# Fitting a Helical Minibinder to a Tryptophan-Bearing Loop

A tryptophan on a loop is the landmark of this site on a pyridoxamine 5'-phosphate oxidase family protein from Nocardioidaceae. A 63-residue minibinder faces it with two helices. No binder here has been made or tested; all structures and binding effects are predictions.

Target sequence: MSELAVMTEEKCLSLLQGSEVGRVALCMPEGPQIFPVNFTVVDDAVIFRTTPYSVLGTHAWQTRLAMEVDHIDYERSAGWSVVISGPGTRVDAGPMLDDIVHRWNPQPWAAGTRPLYVRLRWDRISGRRIGDWTEDNELPVQRGS

Starting binder: SKEEILRELRSIKFAFADAFGEFYKELSESGEASEEEREEIYNEFYDFKVALNAFINAFAASN

Each step applies swaps to the best design so far, and they carry forward only if the prediction improves.

## Step 1

Problem: What do p.Glu35Tyr and p.Asn43Asp, both in the binder's helix 2, do to binding?

Solution: Predicted affinity decreases, so both are dropped. Position 35 trades a salt bridge to target Arg114 for a hydrogen bond and packing, while position 43 turns its hydrogen bond to target Arg90 into a salt bridge. Binder Lys49 also leaves target Trp61. Neither swap can be blamed alone.

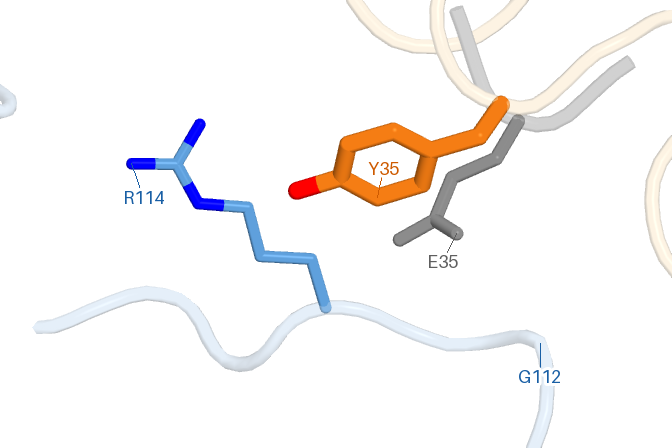
The p.Glu35Tyr swap beside target Gly112 and Arg114, with the old side chain gray, the new one orange and target residues blue. Only one of the repeated predictions is pictured each time, with dashes for its possible hydrogen bonds; a bond that most other predictions lack is treated as absent in the text.

## Step 2

Problem: How does p.Val50Thr in helix 2 fare?

Solution: The design is predicted to bind more weakly. Valine rests against target Gln62, whereas the similarly sized but more polar threonine finds no steady partner in this setting. Binder Lys49 loses its contact with target Trp61 too.

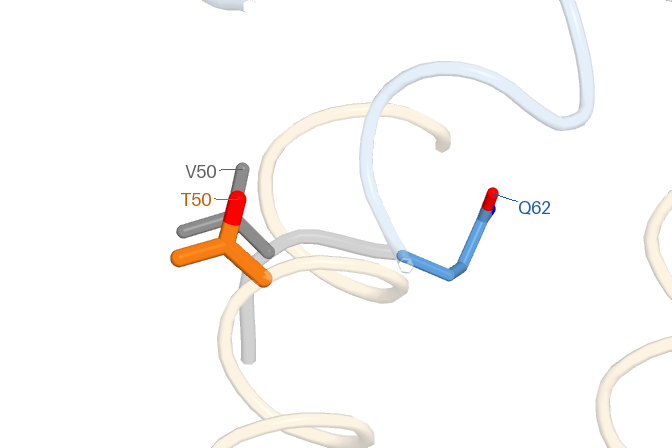
The p.Val50Thr swap near target Gln62.

## Step 3

Problem: What follows from combining p.Glu35Arg, p.Phe45Ala and p.Tyr46Phe in helix 2?

Solution: By the model, this design is far less likely to bind. It cannot be placed reliably, so its new contacts are unknown. The swaps reverse a charge paired with target Arg114, remove a ring from target Thr58, and strip the hydroxyl from a ring against target Trp61 and Arg90. Any could contribute.

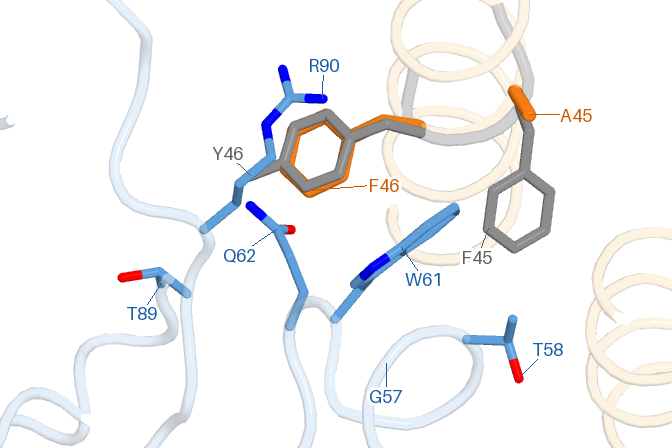
The p.Tyr46Phe and p.Phe45Ala swaps near target Thr58, Trp61 and Arg90.

## Step 4

Problem: What happens with p.Ala17Gln in helix 1 plus p.Glu35Ser and p.Asn53Gln in helix 2?

Solution: The trio is predicted to weaken binding. Position 17 keeps target His59 but loses Thr58, and serine forfeits the salt bridge to target Arg114. Binder Gln53 still touches target Gln62, but the hydrogen bond to target Trp61's backbone passes to binder Lys49.

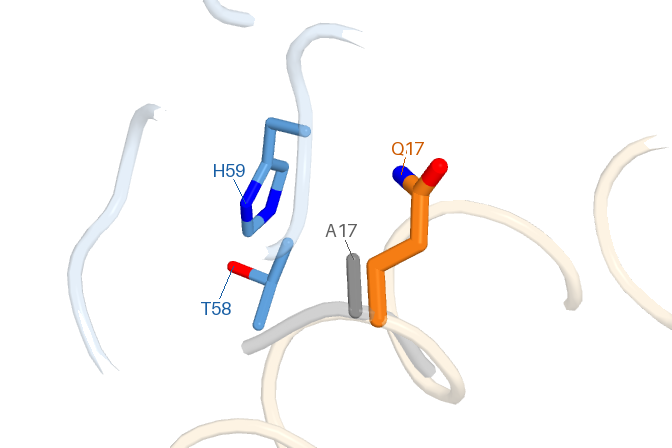
The p.Ala17Gln swap beside target Thr58 and His59.

## Step 5

Problem: Does shortening a helix 2 acid with p.Glu39Asp matter?

Solution: Yes, predicted affinity falls. Both acids form a salt bridge with target Arg114, so the contacts do not explain the difference.

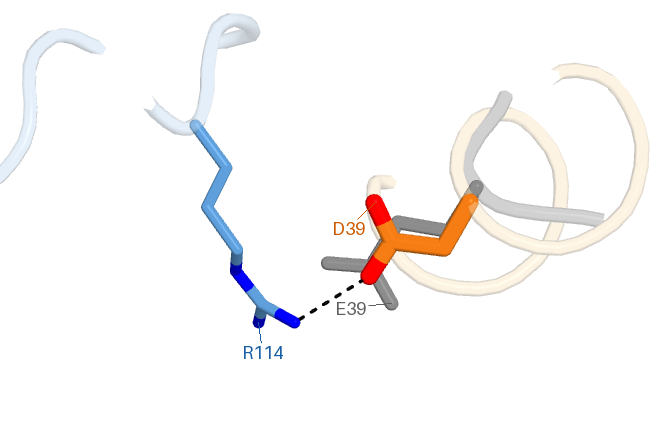
The p.Glu39Asp swap beside target Arg114.

## Step 6

Problem: What is the effect of p.Lys49Gly in helix 2?

Solution: Weaker binding is predicted, and the starting design stays. Lysine lies against target Trp61, while glycine has no side chain to offer. Glycine's flexibility may also loosen the helix.

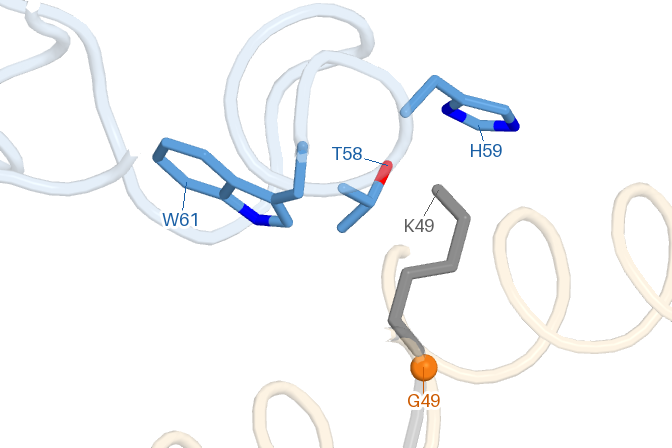
The p.Lys49Gly swap near target Thr58, His59 and Trp61.

## Step 7

Problem: How does p.Asp18Ser in helix 1 fare alongside p.Lys49Ser and p.Val50Thr in helix 2?

Solution: The design is predicted to bind more tightly, and all three swaps carry forward. Binder Ser18 preserves the hydrogen bond to target His59, while binder Ser49 only grazes target Thr58 and Trp61. Unlike in step 2, binder Thr50 holds target Gln62, whose backbone gains a hydrogen bond with binder Asn57. A swap's effect seems to depend on its neighbors.

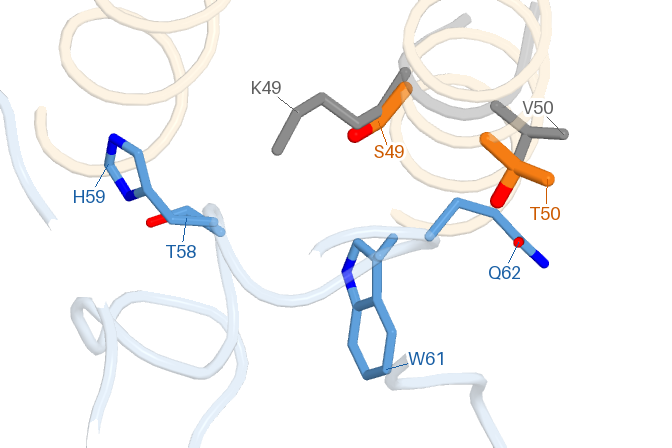
The p.Lys49Ser and p.Val50Thr swaps near target Thr58, Trp61 and Gln62.

## Step 8

Problem: What comes of p.Ser18Asp and p.Ser28Ala in helix 1 with p.Asn43Asp in helix 2?

Solution: Predicted affinity is about the same, so none is kept. Position 18 still hydrogen-bonds to target His59, and position 28 remains without a steady partner. Binder Asp43 gains a salt bridge to target Arg90 as binder Glu35 loses its hold on target Arg114, perhaps an even trade.

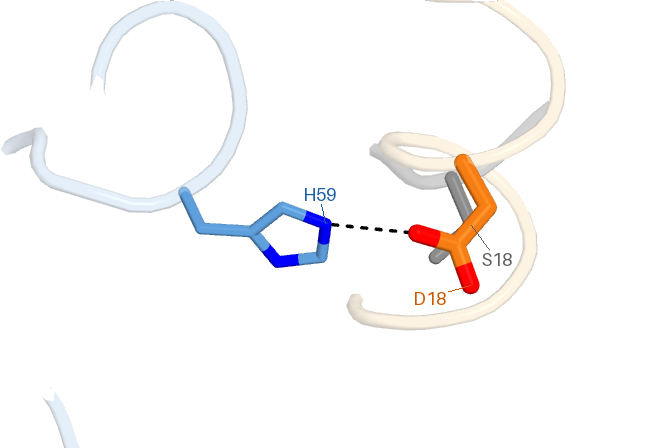
The p.Ser18Asp swap beside target His59.

## Step 9

Problem: What if p.Ala17Tyr and p.Gly21Ser in helix 1 accompany p.Asn43Asp?

Solution: Predicted affinity drops sharply. Binder Tyr17 retains target Thr58 and His59. Where glycine only brushes the target, serine meets its Thr58 and hydrogen-bonds to its Tyr53 backbone. Binder Asp43 again pairs with target Arg90. However, binder Glu35 stops packing against target Arg114, and binder Asn57 loses its bond to target Gln62. Added bulk on helix 1 may shift the fit.

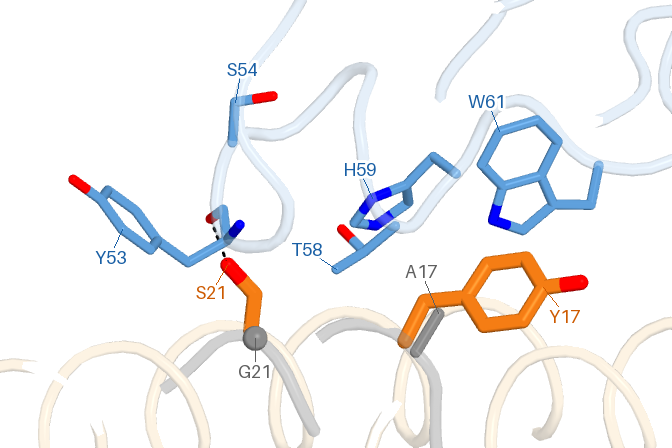
The p.Ala17Tyr and p.Gly21Ser swaps near target Tyr53, Thr58 and His59.

## Step 10

Problem: What results from pairing p.Asn43Asp with p.Ala54Leu in helix 2?

Solution: The pair is predicted to strengthen binding and joins the best design so far. Aspartate makes a salt bridge with target Arg90 in place of a hydrogen bond, and leucine reaches target Gln62, which alanine does not. Together these apparently outweigh binder Glu35's lost packing and salt bridge with target Arg114.

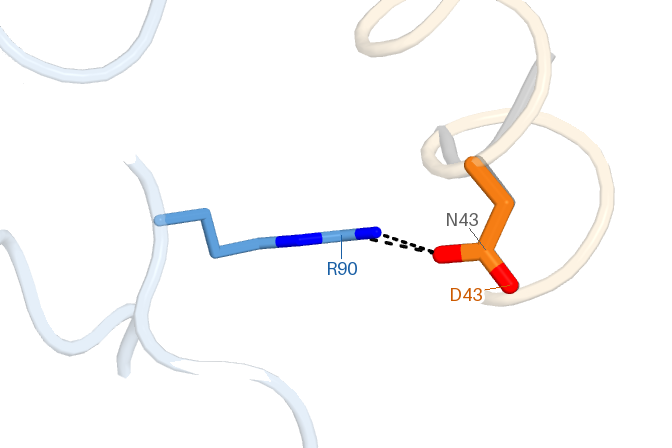
The p.Asn43Asp swap beside target Arg90.

## Step 11

Problem: How does p.Glu39Asp behave in this version of helix 2?

Solution: Predicted binding hardly changes, so glutamate stays. Here it only skims target Arg114, while aspartate packs against it. Binder Arg38 gains a hydrogen bond to target Gly112's backbone, and binder Asp43 a salt bridge to target Arg114. Extra contacts need not improve a prediction.

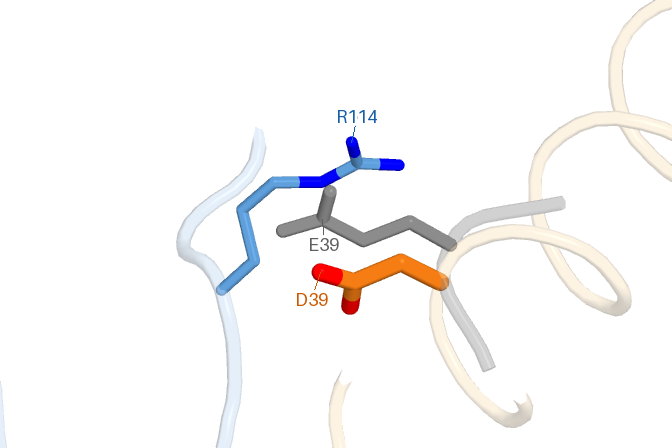
The p.Glu39Asp swap near target Arg114.

## Step 12

Problem: What does removing a helix 2 charge with p.Arg38Leu do?

Solution: Modelled affinity holds level, and the swap is set aside. Neither side chain touches the target steadily, which probably explains the indifference.

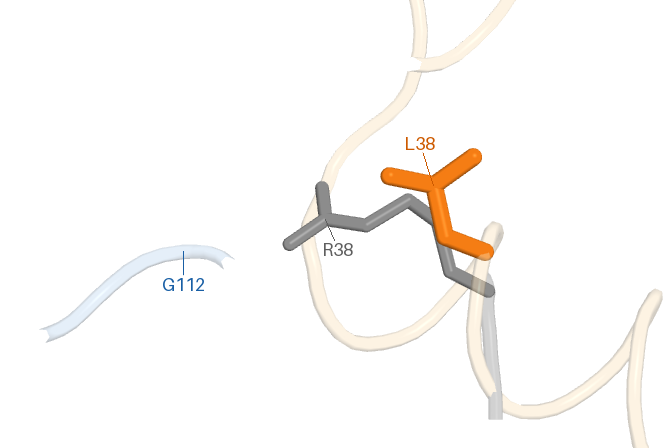
The p.Arg38Leu swap near target Gly112.

## Step 13

Problem: How does p.Phe45Leu in helix 2 affect the design?

Solution: It becomes less likely to bind, by the model. Phenylalanine covers target Thr58, and leucine, though also hydrophobic, seems too small to do so. Binder Phe20 now contacts that threonine, while binder Ser18 loses its hydrogen bond to target His59.

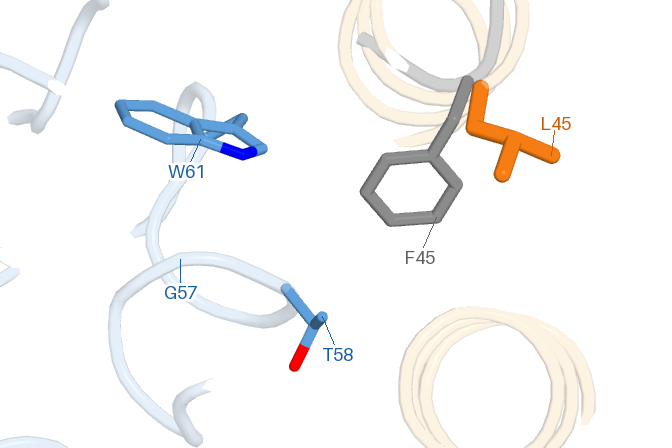
The p.Phe45Leu swap near target Gly57, Thr58 and Trp61.

## Step 14

Problem: What about p.Gly21Pro in helix 1 with p.Glu35Asp and p.Phe45Tyr in helix 2?

Solution: Predicted affinity decreases. Proline presses on target Tyr53 and Thr58, and tyrosine adds a hydrogen bond to the latter's backbone. Yet position 35 loses its faint touch on target Arg114, and binder Ser18 its bond to target His59. Proline may distort helix 1, though it is not tried alone.

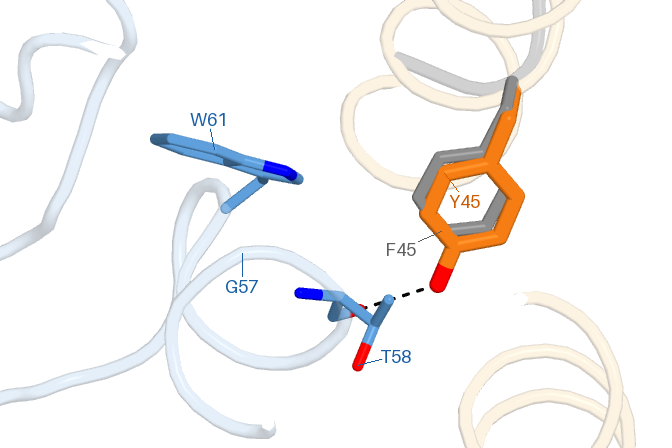
The p.Phe45Tyr swap near target Gly57, Thr58 and Trp61.

## Step 15

Problem: How do p.Phe14Trp in helix 1 and p.Tyr42Asn in helix 2 fare together?

Solution: They are predicted to weaken binding. Binder Trp14 keeps target Met28, Pro29 and His59, and its backbone hydrogen-bonds to that histidine. Position 42 gives up target Pro52, Gly57, Trp61 and Leu116 for a hydrogen bond to target Arg90. That loss may outweigh new links from binder Ser28 and Glu35 to target Thr113 and Arg114, respectively.

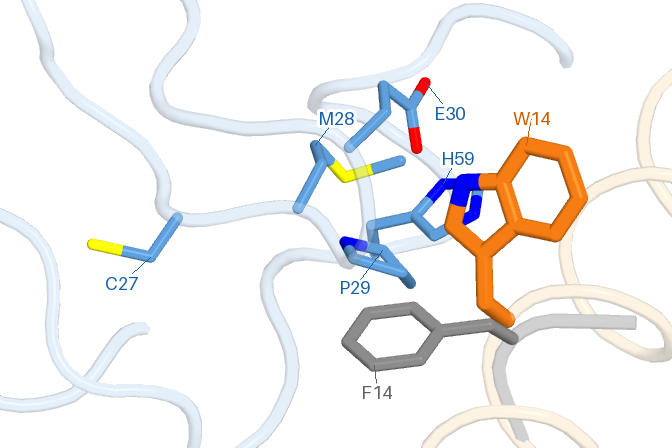
The p.Phe14Trp swap near target Met28, Pro29 and His59.

## Step 16

Problem: What happens when helix 2 takes p.Glu39Arg and p.Tyr42Arg?

Solution: The design is predicted to bind far more weakly. Position 39 loses its light contact with target Arg114. Position 42 keeps only target Pro52, shedding Leu116 and the hydrogen bonds to target Gly57 and Trp61. Positive charges may also be unwelcome near the target's arginines.

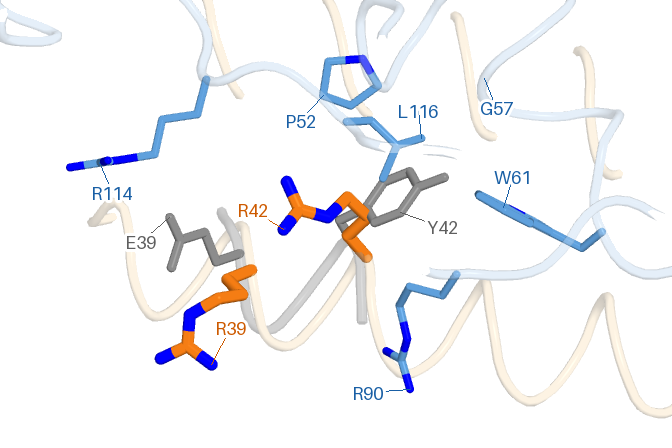
The p.Tyr42Arg and p.Glu39Arg swaps near target Pro52, Trp61, Arg90 and Arg114.

## Step 17

Problem: What is the effect of p.Ser28Leu in helix 1?

Solution: Predicted affinity increases, and the swap is kept. Serine has no steady partner, whereas leucine settles against target Tyr53 and Thr113. Binder Glu35 also gains a hydrogen bond to target Arg114's backbone. Since alanine makes no steady contact in step 8, leucine's longer nonpolar reach probably matters.

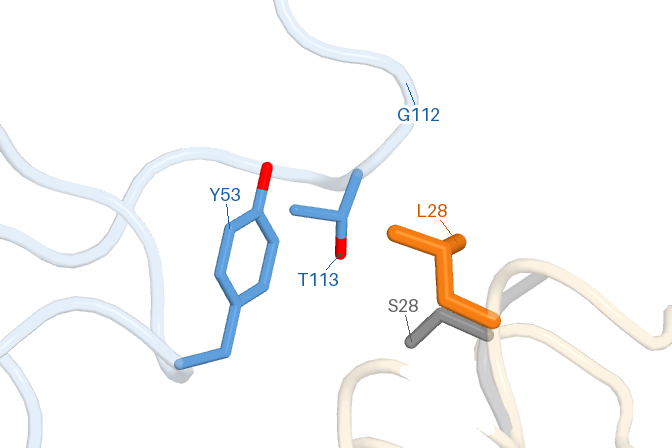
The p.Ser28Leu swap near target Tyr53, Gly112 and Thr113.

## Step 18

Problem: What do p.Tyr24Ile in helix 1 and p.Thr50Gln in helix 2 produce?

Solution: The design is much less likely to bind, by the model, so both are dropped. Isoleucine keeps target Tyr53 but loses target Pro52 and the hydrogen bond to target Thr113. Glutamine stays against target Gln62 and adds a hydrogen bond. The missing tyrosine is a plausible cause, but the swaps are not separated.

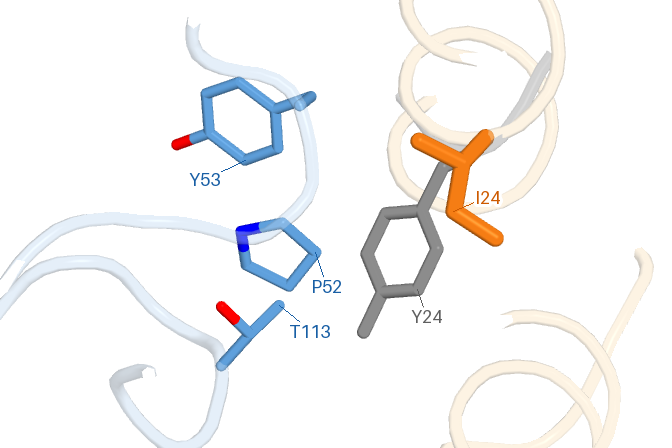
The p.Tyr24Ile swap near target Pro52, Tyr53 and Thr113.

## What this target wants

The overall best design comes from step 17 and is predicted to bind far more tightly than the start, with a confidently modelled interface. It carries p.Asp18Ser, p.Ser28Leu, p.Asn43Asp, p.Lys49Ser, p.Val50Thr and p.Ala54Leu.

Final binder: SKEEILRELRSIKFAFASAFGEFYKELLESGEASEEEREEIYDEFYDFSTALNLFINAFAASN

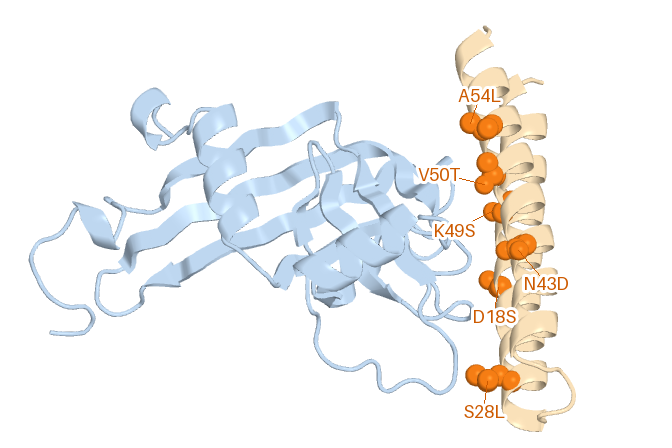
The whole final complex, with the target pale blue, the binder pale orange and side chains that differ from the start as orange spheres.

The predictions favor an aromatic core on the binder: Tyr42 and Tyr46 against target Trp61, Phe45 on target Thr58, Tyr24 on target Pro52 and Tyr53, and Phe14 on target Met28 and Pro29. Of these, only Phe45 is probed by a lone swap.

Around that core, they favor leucines at binder positions 28 and 54, reaching target Tyr53 and Gln62, and acids at 35, 39 and 43, facing target Arg114 and Arg90. Polar binder residues complete the fit: Ser18 meets target His59, while Thr50, Asn53 and Asn57 gather around target Gln62.

The predictions disfavor removing core rings or putting glycine at binder position 49. Less certainly, because the evidence comes from combined swaps, they favor keeping binder positions 17 and 21 small and avoiding positive charges opposite the target's arginines.